# A minibinder against a poppy phosphatase activator

A phenylalanine projects from a helix near the target's C terminus, surrounded by other hydrophobic side chains and flanked by more polar loops. The target is the serine/threonine-protein phosphatase 2A activator of Papaver nudicaule, and the binder is a helical protein of 89 residues. All structures and binding outcomes here are model predictions, not measurements.

Target sequence: MTHFLKTDTVNNFIGFIVSLSESIRKKKLSDPCHESETLTSICSVLDTLFNWIDEIPPIQQAGRFGNYAYRDWYDRLLAQSEALMLNFLPEDLKCSTVELVPYFTDSFGNSIRLDYGTGHEVNFTAWLYCLAKIGLLKEEDYQAVVSRVFINQFLLCDFSIFVVFF

Starting binder: NGERLGRDFLDRMSRIYIEVRRRSGLKRAAQAVLQAALDDVRAMSEDEIEQIADYLEANYERLTNLEQANPFTFLFAVELQRLMSGESQ

Modelled complex:
């Protein structure tokens, strides 16, 4: 079982990435796309994480180098990620937080400087793949996953966290 | 020259960020910068893109650590534009 799951998981993960890439081919970010309740929930979670950046007082940021303020933001992420997942997961899928939470919390780097194109993007993609595997993301969602979810993760992680904290 | 083109890009993104952040907040500023970067990349030749990318990659540590510039936006915009156009590998 475990050996077969590892082999199938790698191939299925690559297939997921290929499917995401195909969903945005010859599209614009502004094009209308299907937005399921799952997509709305994911975007709401990312908006919450955005709002936390603005909740760090300017005087704390002015008196700290970026890694201290980033650590405060990241500590809140660690403390609240399970609740964020439980809030949108159906009751019969709430046990999935055991697997979902680690991928999600690793999606936004660590308390030290973020590197472009590093493991946090892989962890975020793995988090999305887990949502697809348990049935919450469907193929009709994939355009919005790229145009809304990945774009918001980039705007949060690789742009806003960098600009504000580093 | 990749240096001039790269610095012009970074300066333009910084001005957009500052103006939009002041008026509309962090998320809208980030969105405006990404959209402007995508628009710039779409208007560039492949030679211009390569010159800028080479400059940003060769100077990545200095730009991020010493000059507080953000080369990530250009590099991401190039890959995203290629993906959306169907030319990505």
């Amino acid at each position: 079982m475990t050996h077969f799951l590892k082999t199938d998981t790698v191939n299925n993960f690559i297939g997921f990435i290929v499917s995401l890439s195909e969903s945005i081919r010859k599209k614009k970010l502004s094009d209308p796309c299907h937005e399921s309740e799952t997509l709305t929930s994911i975007c709401s979670v990312l908006d919450t994480l955005f709002n936390w950046i603005d909740e760090i007082p300017p005087i704390q940021q002015a008196g700290r180098f970026g890694n201290y303020a980033y650590r405060d933001w990241y500590d809140r992420l660690l403390a609240q990620s399970e609740a964020l997942m439980l809030n949108f997961l159906p009751e019969d899928l709430k046990c999935s937080t055991v697997e979902l939470v680690p991928y999600f919390t690793d999606s936004f780097g660590n308390s030290i400087r973020l590197d472009y194109g590093t493991g946090h993007e892989v962890n975020f993609t793995a988090w999305l793949y887990c949502l697809a595997k348990i049935g919450l993301l469907k193929e009709e969602d994939y355009q919005a996953v790229v145009s809304r979810v990945f774009i918001n993760q980039f705007l949060l992680c690789d742009f806003s966290i960098f600009v504000v904290f580093f | 020259n990749g240096e001039r083109l790269g610095r012009d890009f970074l300066d333009r993104m910084s001005r957009i960020y500052i103006e939009v952040r002041r008026r509309s907040g962090l998320k809208r500023a980030a969105q405006a910068v990404l959209q402007a970067a995508l628009d710039d990349v779409r208007a560039m030749s492949e030679d211009e893109i390569e010159q800028i990318a080479d400059y940003l990659e060769a100077n990545y540590e200095r730009l991020t650590n010493l000059e507080q510039a953000n080369p990530f936006t250009f590099l991401f915009a190039v890959e995203l534009q290629r993906l959306m156009s169907g030319e990505s590998q």

That phenylalanine is F159, which initially meets binder Y17 on helix 1 and A30 and V33 on helix 2. Each variant is built on the running best and compared with it. Mutations always refer to the binder, and the residues they touch belong to the target.

## Helix 4 and the I151–F154 patch

Y60E+F76I changes a helix 3 tyrosine that grazes R113, L114 and Y116, and a helix 4 phenylalanine resting on I151 and F154. The pair is predicted to be strongly deleterious, and the model cannot place the binder reliably. Branched isoleucine may cover this hydrophobic patch less well than a flat ring, though the new charge could also matter.

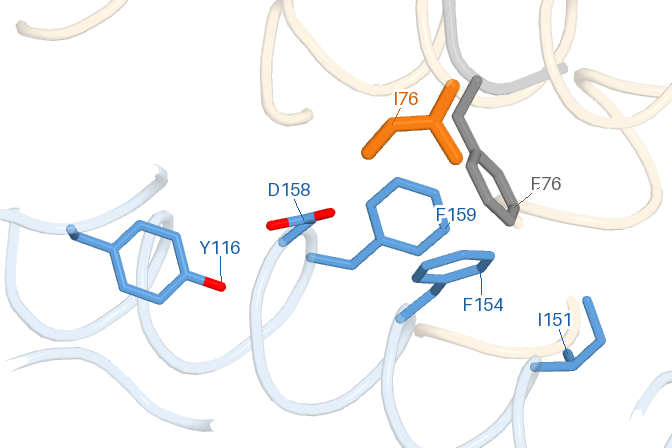
F76I near target I151, F154 and F159, with the old side chain gray, the new one orange and target residues blue. These views use one predicted model apiece and draw its polar contacts as dashes; only those that persist from model to model count as bonds in the text.

L26S+Y60N+F76R alters the same two positions plus L26, which nestles among F50, I53, S160 and V164. A strongly deleterious effect is predicted, with no dependable binding mode. Serine and arginine both bring polar groups to greasy surfaces, probably at a cost in desolvation.

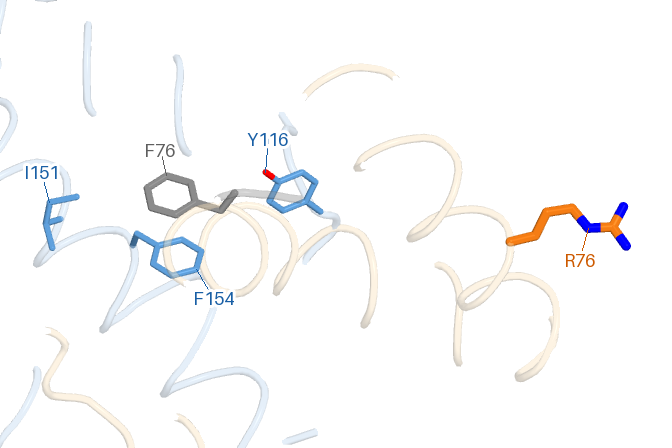
F76R overlaid on the earlier pose, with target Y116, I151 and F154.

E19D+F76L+M84S combines position 76 with E19, which has no lasting contact, and M84, which lies against K28 and L29 and makes a backbone hydrogen bond to K26. This too is predicted to be strongly deleterious, and its placement is uncertain. Serine could keep the backbone bond, but would offer little of methionine's nonpolar surface.

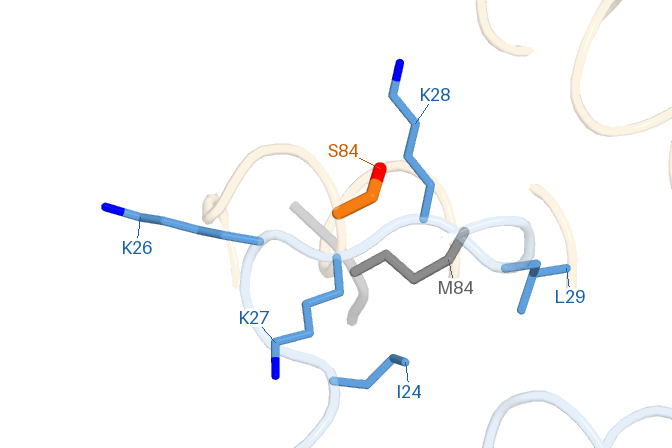
M84S beside target K26, K28 and L29.

T73I+F76A enlarges a threonine that brushes F154 and F159 while removing the ring over I151 and F154. The prediction is deleterious, though less severely, again without a reliable pose. Isoleucine might partly replace the lost bulk, but no contacts can confirm it.

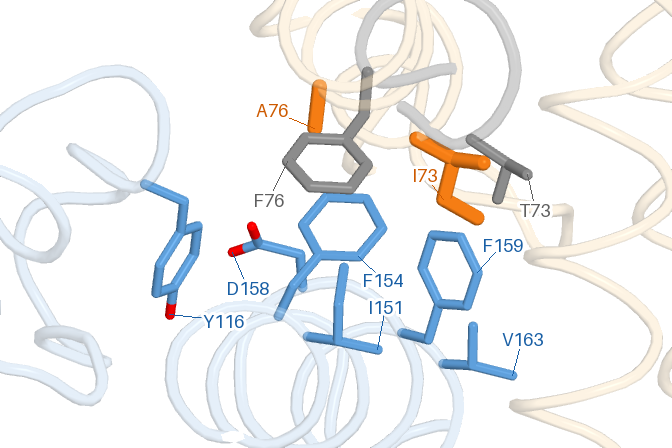
T73I and F76A among target I151, F154 and F159.

In A69M+L80A, one helix 4 residue lightly touching F162 grows, and another, lying on L29 and I151, shrinks. The exchange is predicted to be strongly deleterious and yields no trustworthy complex. Crowding at 69 and a cavity at 80 are both plausible.

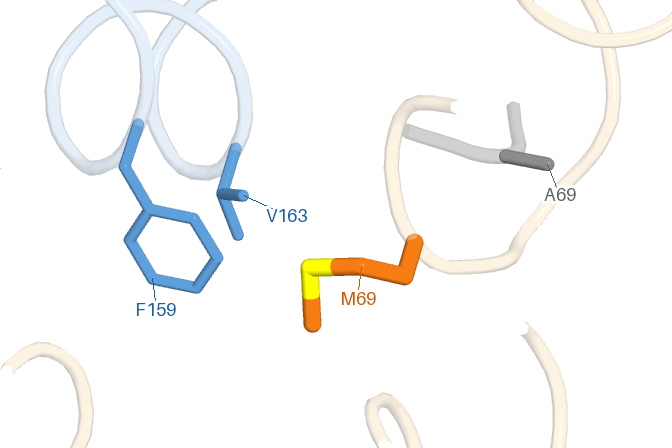
A69M overlaid on the earlier pose, with target F159 and V163.

K27R+F76M replaces a lysine that pairs with D47 and leans on F50, along with the ring at I151 and F154. It is predicted to be strongly deleterious, with the pose unresolved. Every replacement of F76 fares worse, suggesting that the patch prefers an aromatic ring, although none is tested alone.

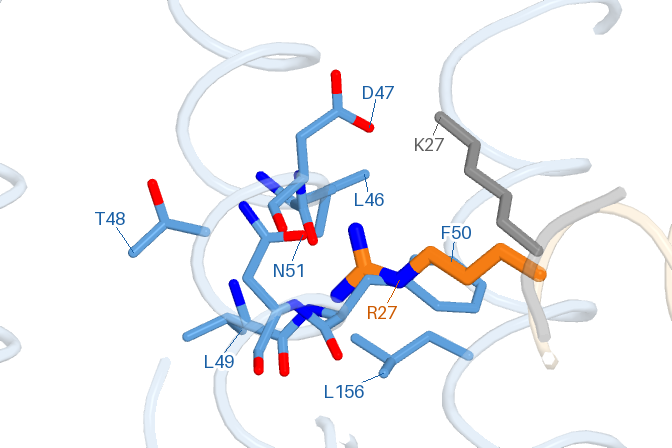
K27R overlaid on the earlier pose, near target D47 and F50.

## Around F159 and F162

A30P+N65I+N70D changes A30, which touches L155 and F159; N65, which hydrogen-bonds to R113; and N70, which meets F162. The model predicts a strongly deleterious effect and settles on no convincing arrangement. Proline may disrupt helix 2, and aspartate puts a charge beside an aromatic surface.

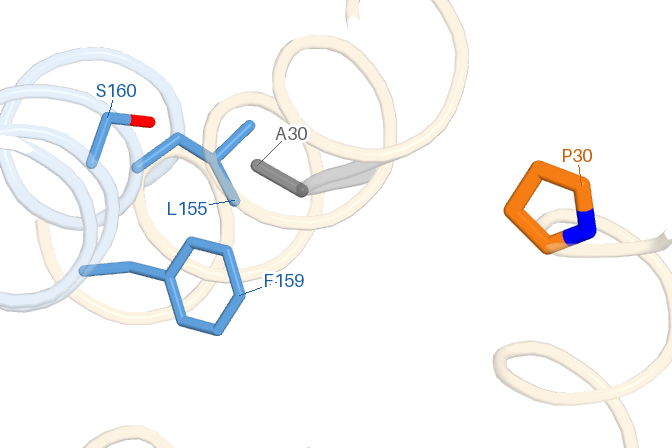
A30P overlaid on the earlier pose, with target L155, F159 and S160.

S45T+N70L pairs a loop serine that has no stable contact with that same asparagine at F162. It is predicted to be strongly beneficial and becomes the running best. T45 stays off the target, and L70 only skims F159, but its neighbors shift: L66 gains V163, Q68 gains F162 and A69 gains F159. Contacts from T64 to F162, F72 to Y116 and L80 to I151 disappear. Leucine, being nonpolar and a good helix former, may reseat helix 4, though T45 could contribute.

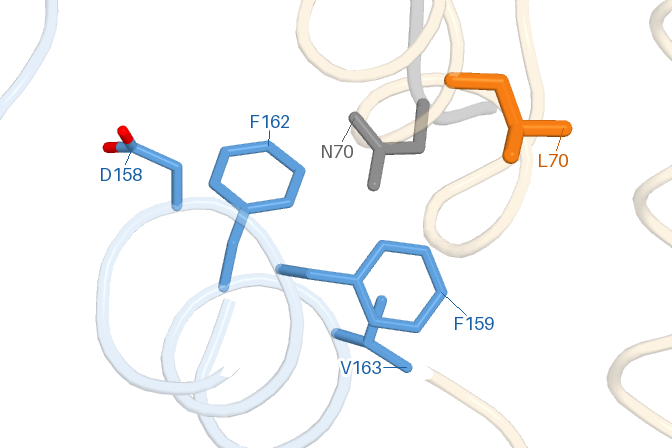
N70L near target F159, F162 and V163.

Y17M+A69D removes the tyrosine over F159 and V163 and puts a charge in place of the alanine now against F159 and F162. The combination is predicted to be strongly deleterious, and no reliable pose emerges. Burying a carboxylate between phenylalanines is a likely penalty.

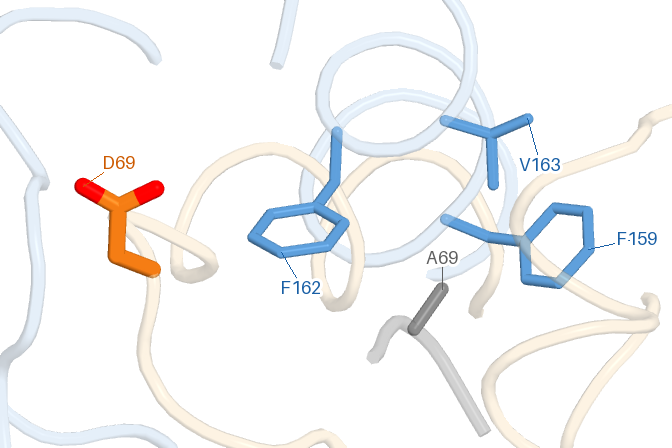
A69D overlaid on the earlier pose, with target F159, F162 and V163.

A69W+M84F places aromatic rings at that alanine and at the methionine beside K26, K28 and L29. Its predicted effect is strongly deleterious. W69 adds V163 and F84 adds I24, K27 and V146, but the backbone bond to K26 is lost, as are L66's contact with V163 and T73's with F154. Bulk at either position may displace the helix, so touching more residues need not help.

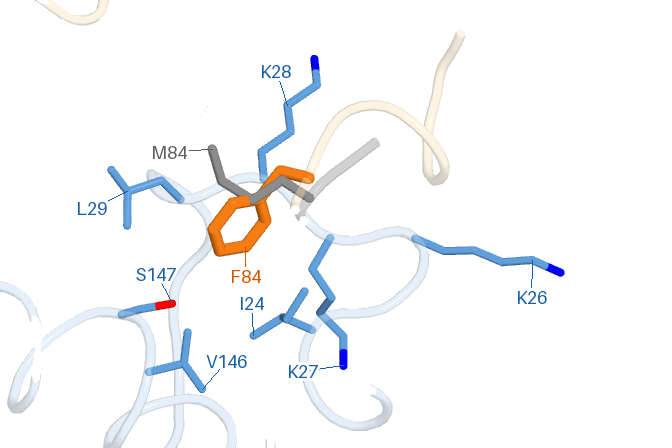
M84F among target I24, K27, K28, L29 and V146.

K27R+A69L enlarges both the partner of D47 and F50 and the alanine at F159 and F162. This is predicted to be strongly deleterious. R27 keeps the salt bridge and adds a hydrogen bond to N152, and L69 reaches V163. However, Y17 loses V163, and L26 loses I53 and V164, suggesting that the larger side chains pry existing contacts apart.

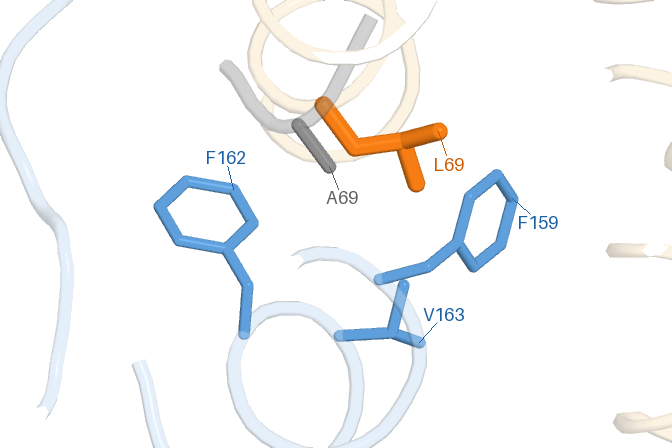
A69L against target F159, F162 and V163.

L34A+A69G trims the leucine lying on I151, F154 and L155 and strips the methyl group facing F159 and F162. Shrinking them is predicted to be strongly deleterious, leaving the placement in doubt. Both remove hydrophobic surface, and glycine may also loosen helix 4.

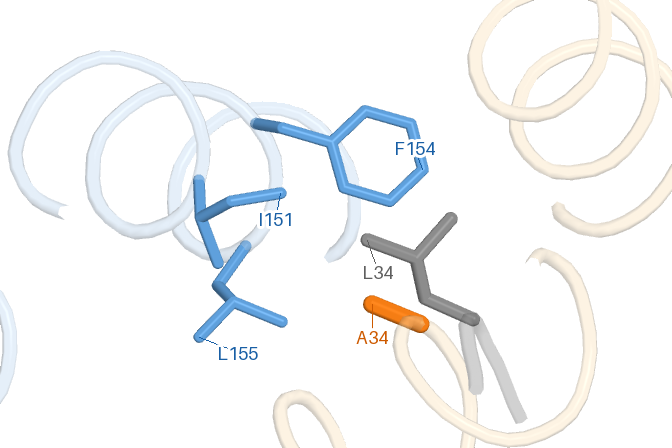
L34A near target I151, F154 and L155.

## The L114 loop and the rim

N65P+F72N changes N65, now just grazing F162 and F166, and F72, which rests on F162. The pair is predicted to be beneficial and is carried forward. P65 keeps the light contacts, while N72 meets R113 and L114 and hydrogen-bonds to the L114 backbone. Binder Y60 and E61 also engage R113, the latter through a salt bridge. A small amide may suit the loop's exposed backbone, and proline may steady the start of helix 4.

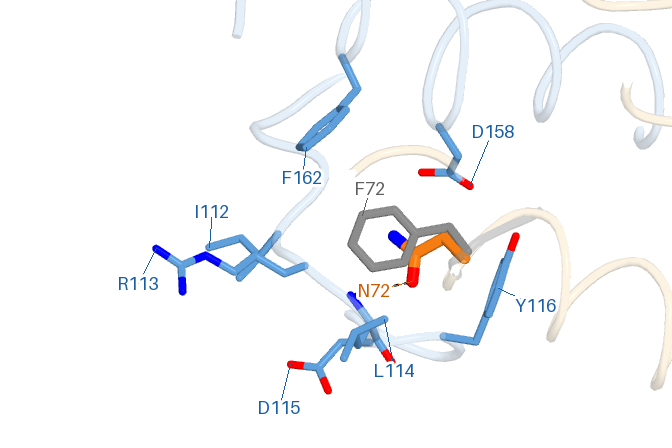
F72N with target R113, L114, D158 and F162.

V33F+Y60E+M84W alters the valine on F159, the tyrosine on R113 and L114, and the methionine at K26, K28 and L29. A strongly deleterious outcome is predicted. F33 still meets F159, but E60 leaves the target and E61 loses its salt bridge. W84 reaches I24 and K27 yet, like F84, lacks the bond to K26. Weaker anchoring at both loops may be responsible.

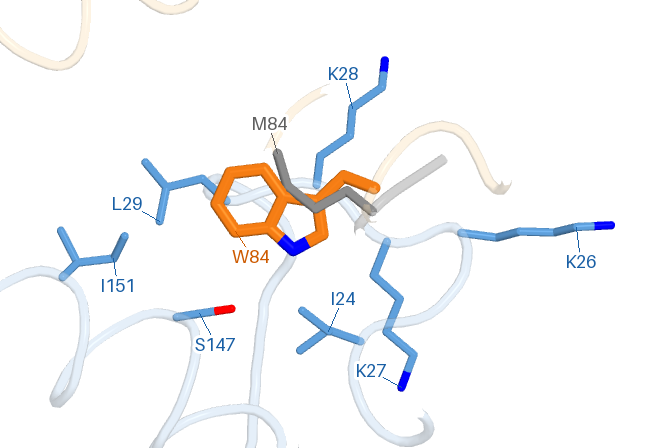
M84W among target I24, K26, K27, K28 and L29.

E57K+L75I reverses the charge of a residue touching L114 and reshapes the leucine on Y116. It is predicted to be neutral, so the running best stands. K57 retains L114, I75 only brushes it, and N72 loses its bond to the L114 backbone. Neither that bond nor the charge at 57 appears essential.

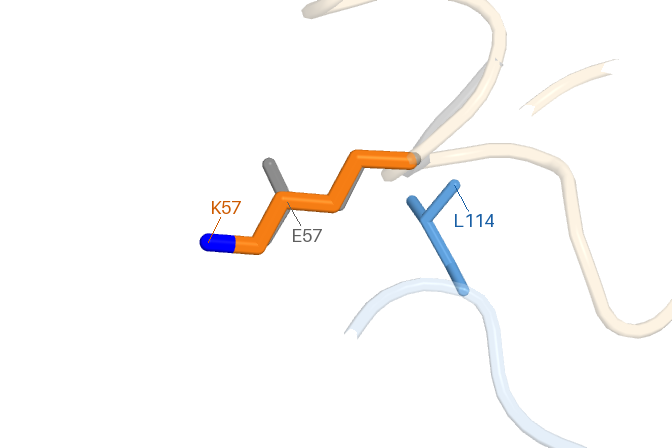
E57K beside target L114.

Y60Q+A69E+L75V changes the residues facing R113 and L114, F159 and F162, and Y116, respectively. The variant is predicted to be strongly deleterious. Q60 and V75 make no lasting contact, the E61 salt bridge and N72 hydrogen bond vanish, and E69 sits among F159, F162 and V163. A poorly solvated charge and a looser hold on the loop could both contribute.

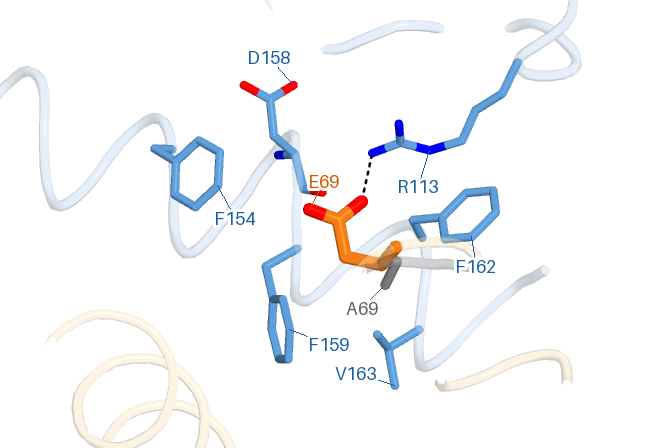
A69E near target D158, F159, F162 and V163.

Y17L+L66W+Q68T replaces the tyrosine on F159 and V163, the leucine on V163 and the glutamine on F162. Together these are predicted to be deleterious. T68 keeps F162, but L17 retains only F159, and W66 merely skims V163 and F166. L26 also loses V164, and Y60 loses R113 and L114. Poorer coverage of V163 is one possible cause.

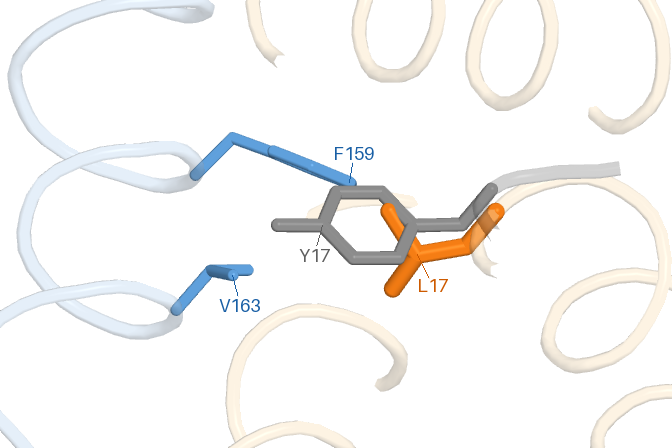
Y17L with target F159 and V163.

N1G+P71A+L75I changes the free N terminus, a helix 4 proline touching L114, and the leucine on Y116. The prediction is beneficial, and all three mutations are kept. G1 makes no stable contact, and I75 settles on L114, which A71 only grazes. P65 gains F166, L70 gains F159 and N72 gains F154, while A30 loses L155 and both Y60 and E61 release R113. Since L75I also appears in a neutral variant, removing the proline may be what lets the helix seat better, but this is not isolated.

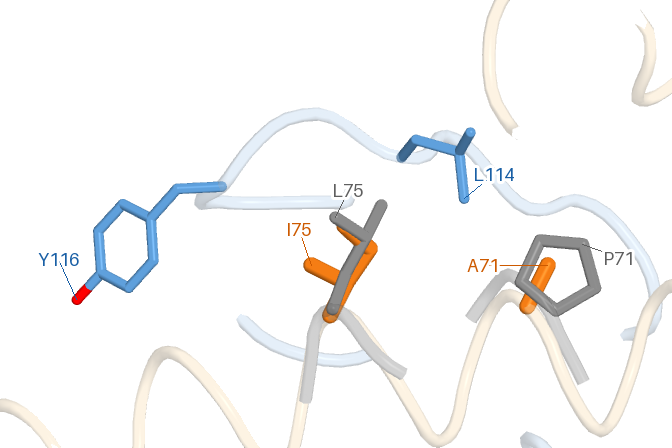
L75I and P71A beside target L114 and Y116.

## The whole interface

The overall best carries N1G+S45T+N65P+N70L+P71A+F72N+L75I. It is predicted to be far better than the start, with a confidently modelled interface.

Final binder: GGERLGRDFLDRMSRIYIEVRRRSGLKRAAQAVLQAALDDVRAMTEDEIEQIADYLEANYERLTPLEQALANTFIFAVELQRLMSGESQ

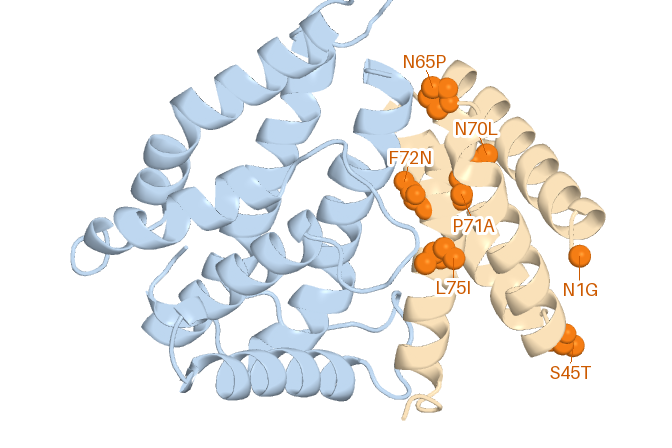
The final complex, with the target pale blue, the binder pale orange and the side chains that differ from the start as orange spheres.

## What the target wants

The predictions favor close-fitting hydrophobic side chains around target F159, supplied by binder Y17, A30, V33, A69 and L70. They also favor aromatic F76 on I151 and F154, L34 on I151 and L155, and L26 in the F50 pocket, with K27 pairing with D47 nearby.

At the edges, the favored design has Y60 and I75 on target L114, Q68 on F162 and P65 on F166. Small, polar N72 touches F154 and now hydrogen-bonds to the D158 backbone. Flexible M84 lies on K28 and L29, and the backbones of M84 and G86 bond to K26 and R25.

The predictions disfavor replacing A69 with anything larger, smaller or charged, losing the rings at 17, 60 or 76, shortening L26 or L34, putting proline at 30, and placing serine or a bulky ring at 84. Because every variant combines mutations, these preferences are inferences rather than isolated effects.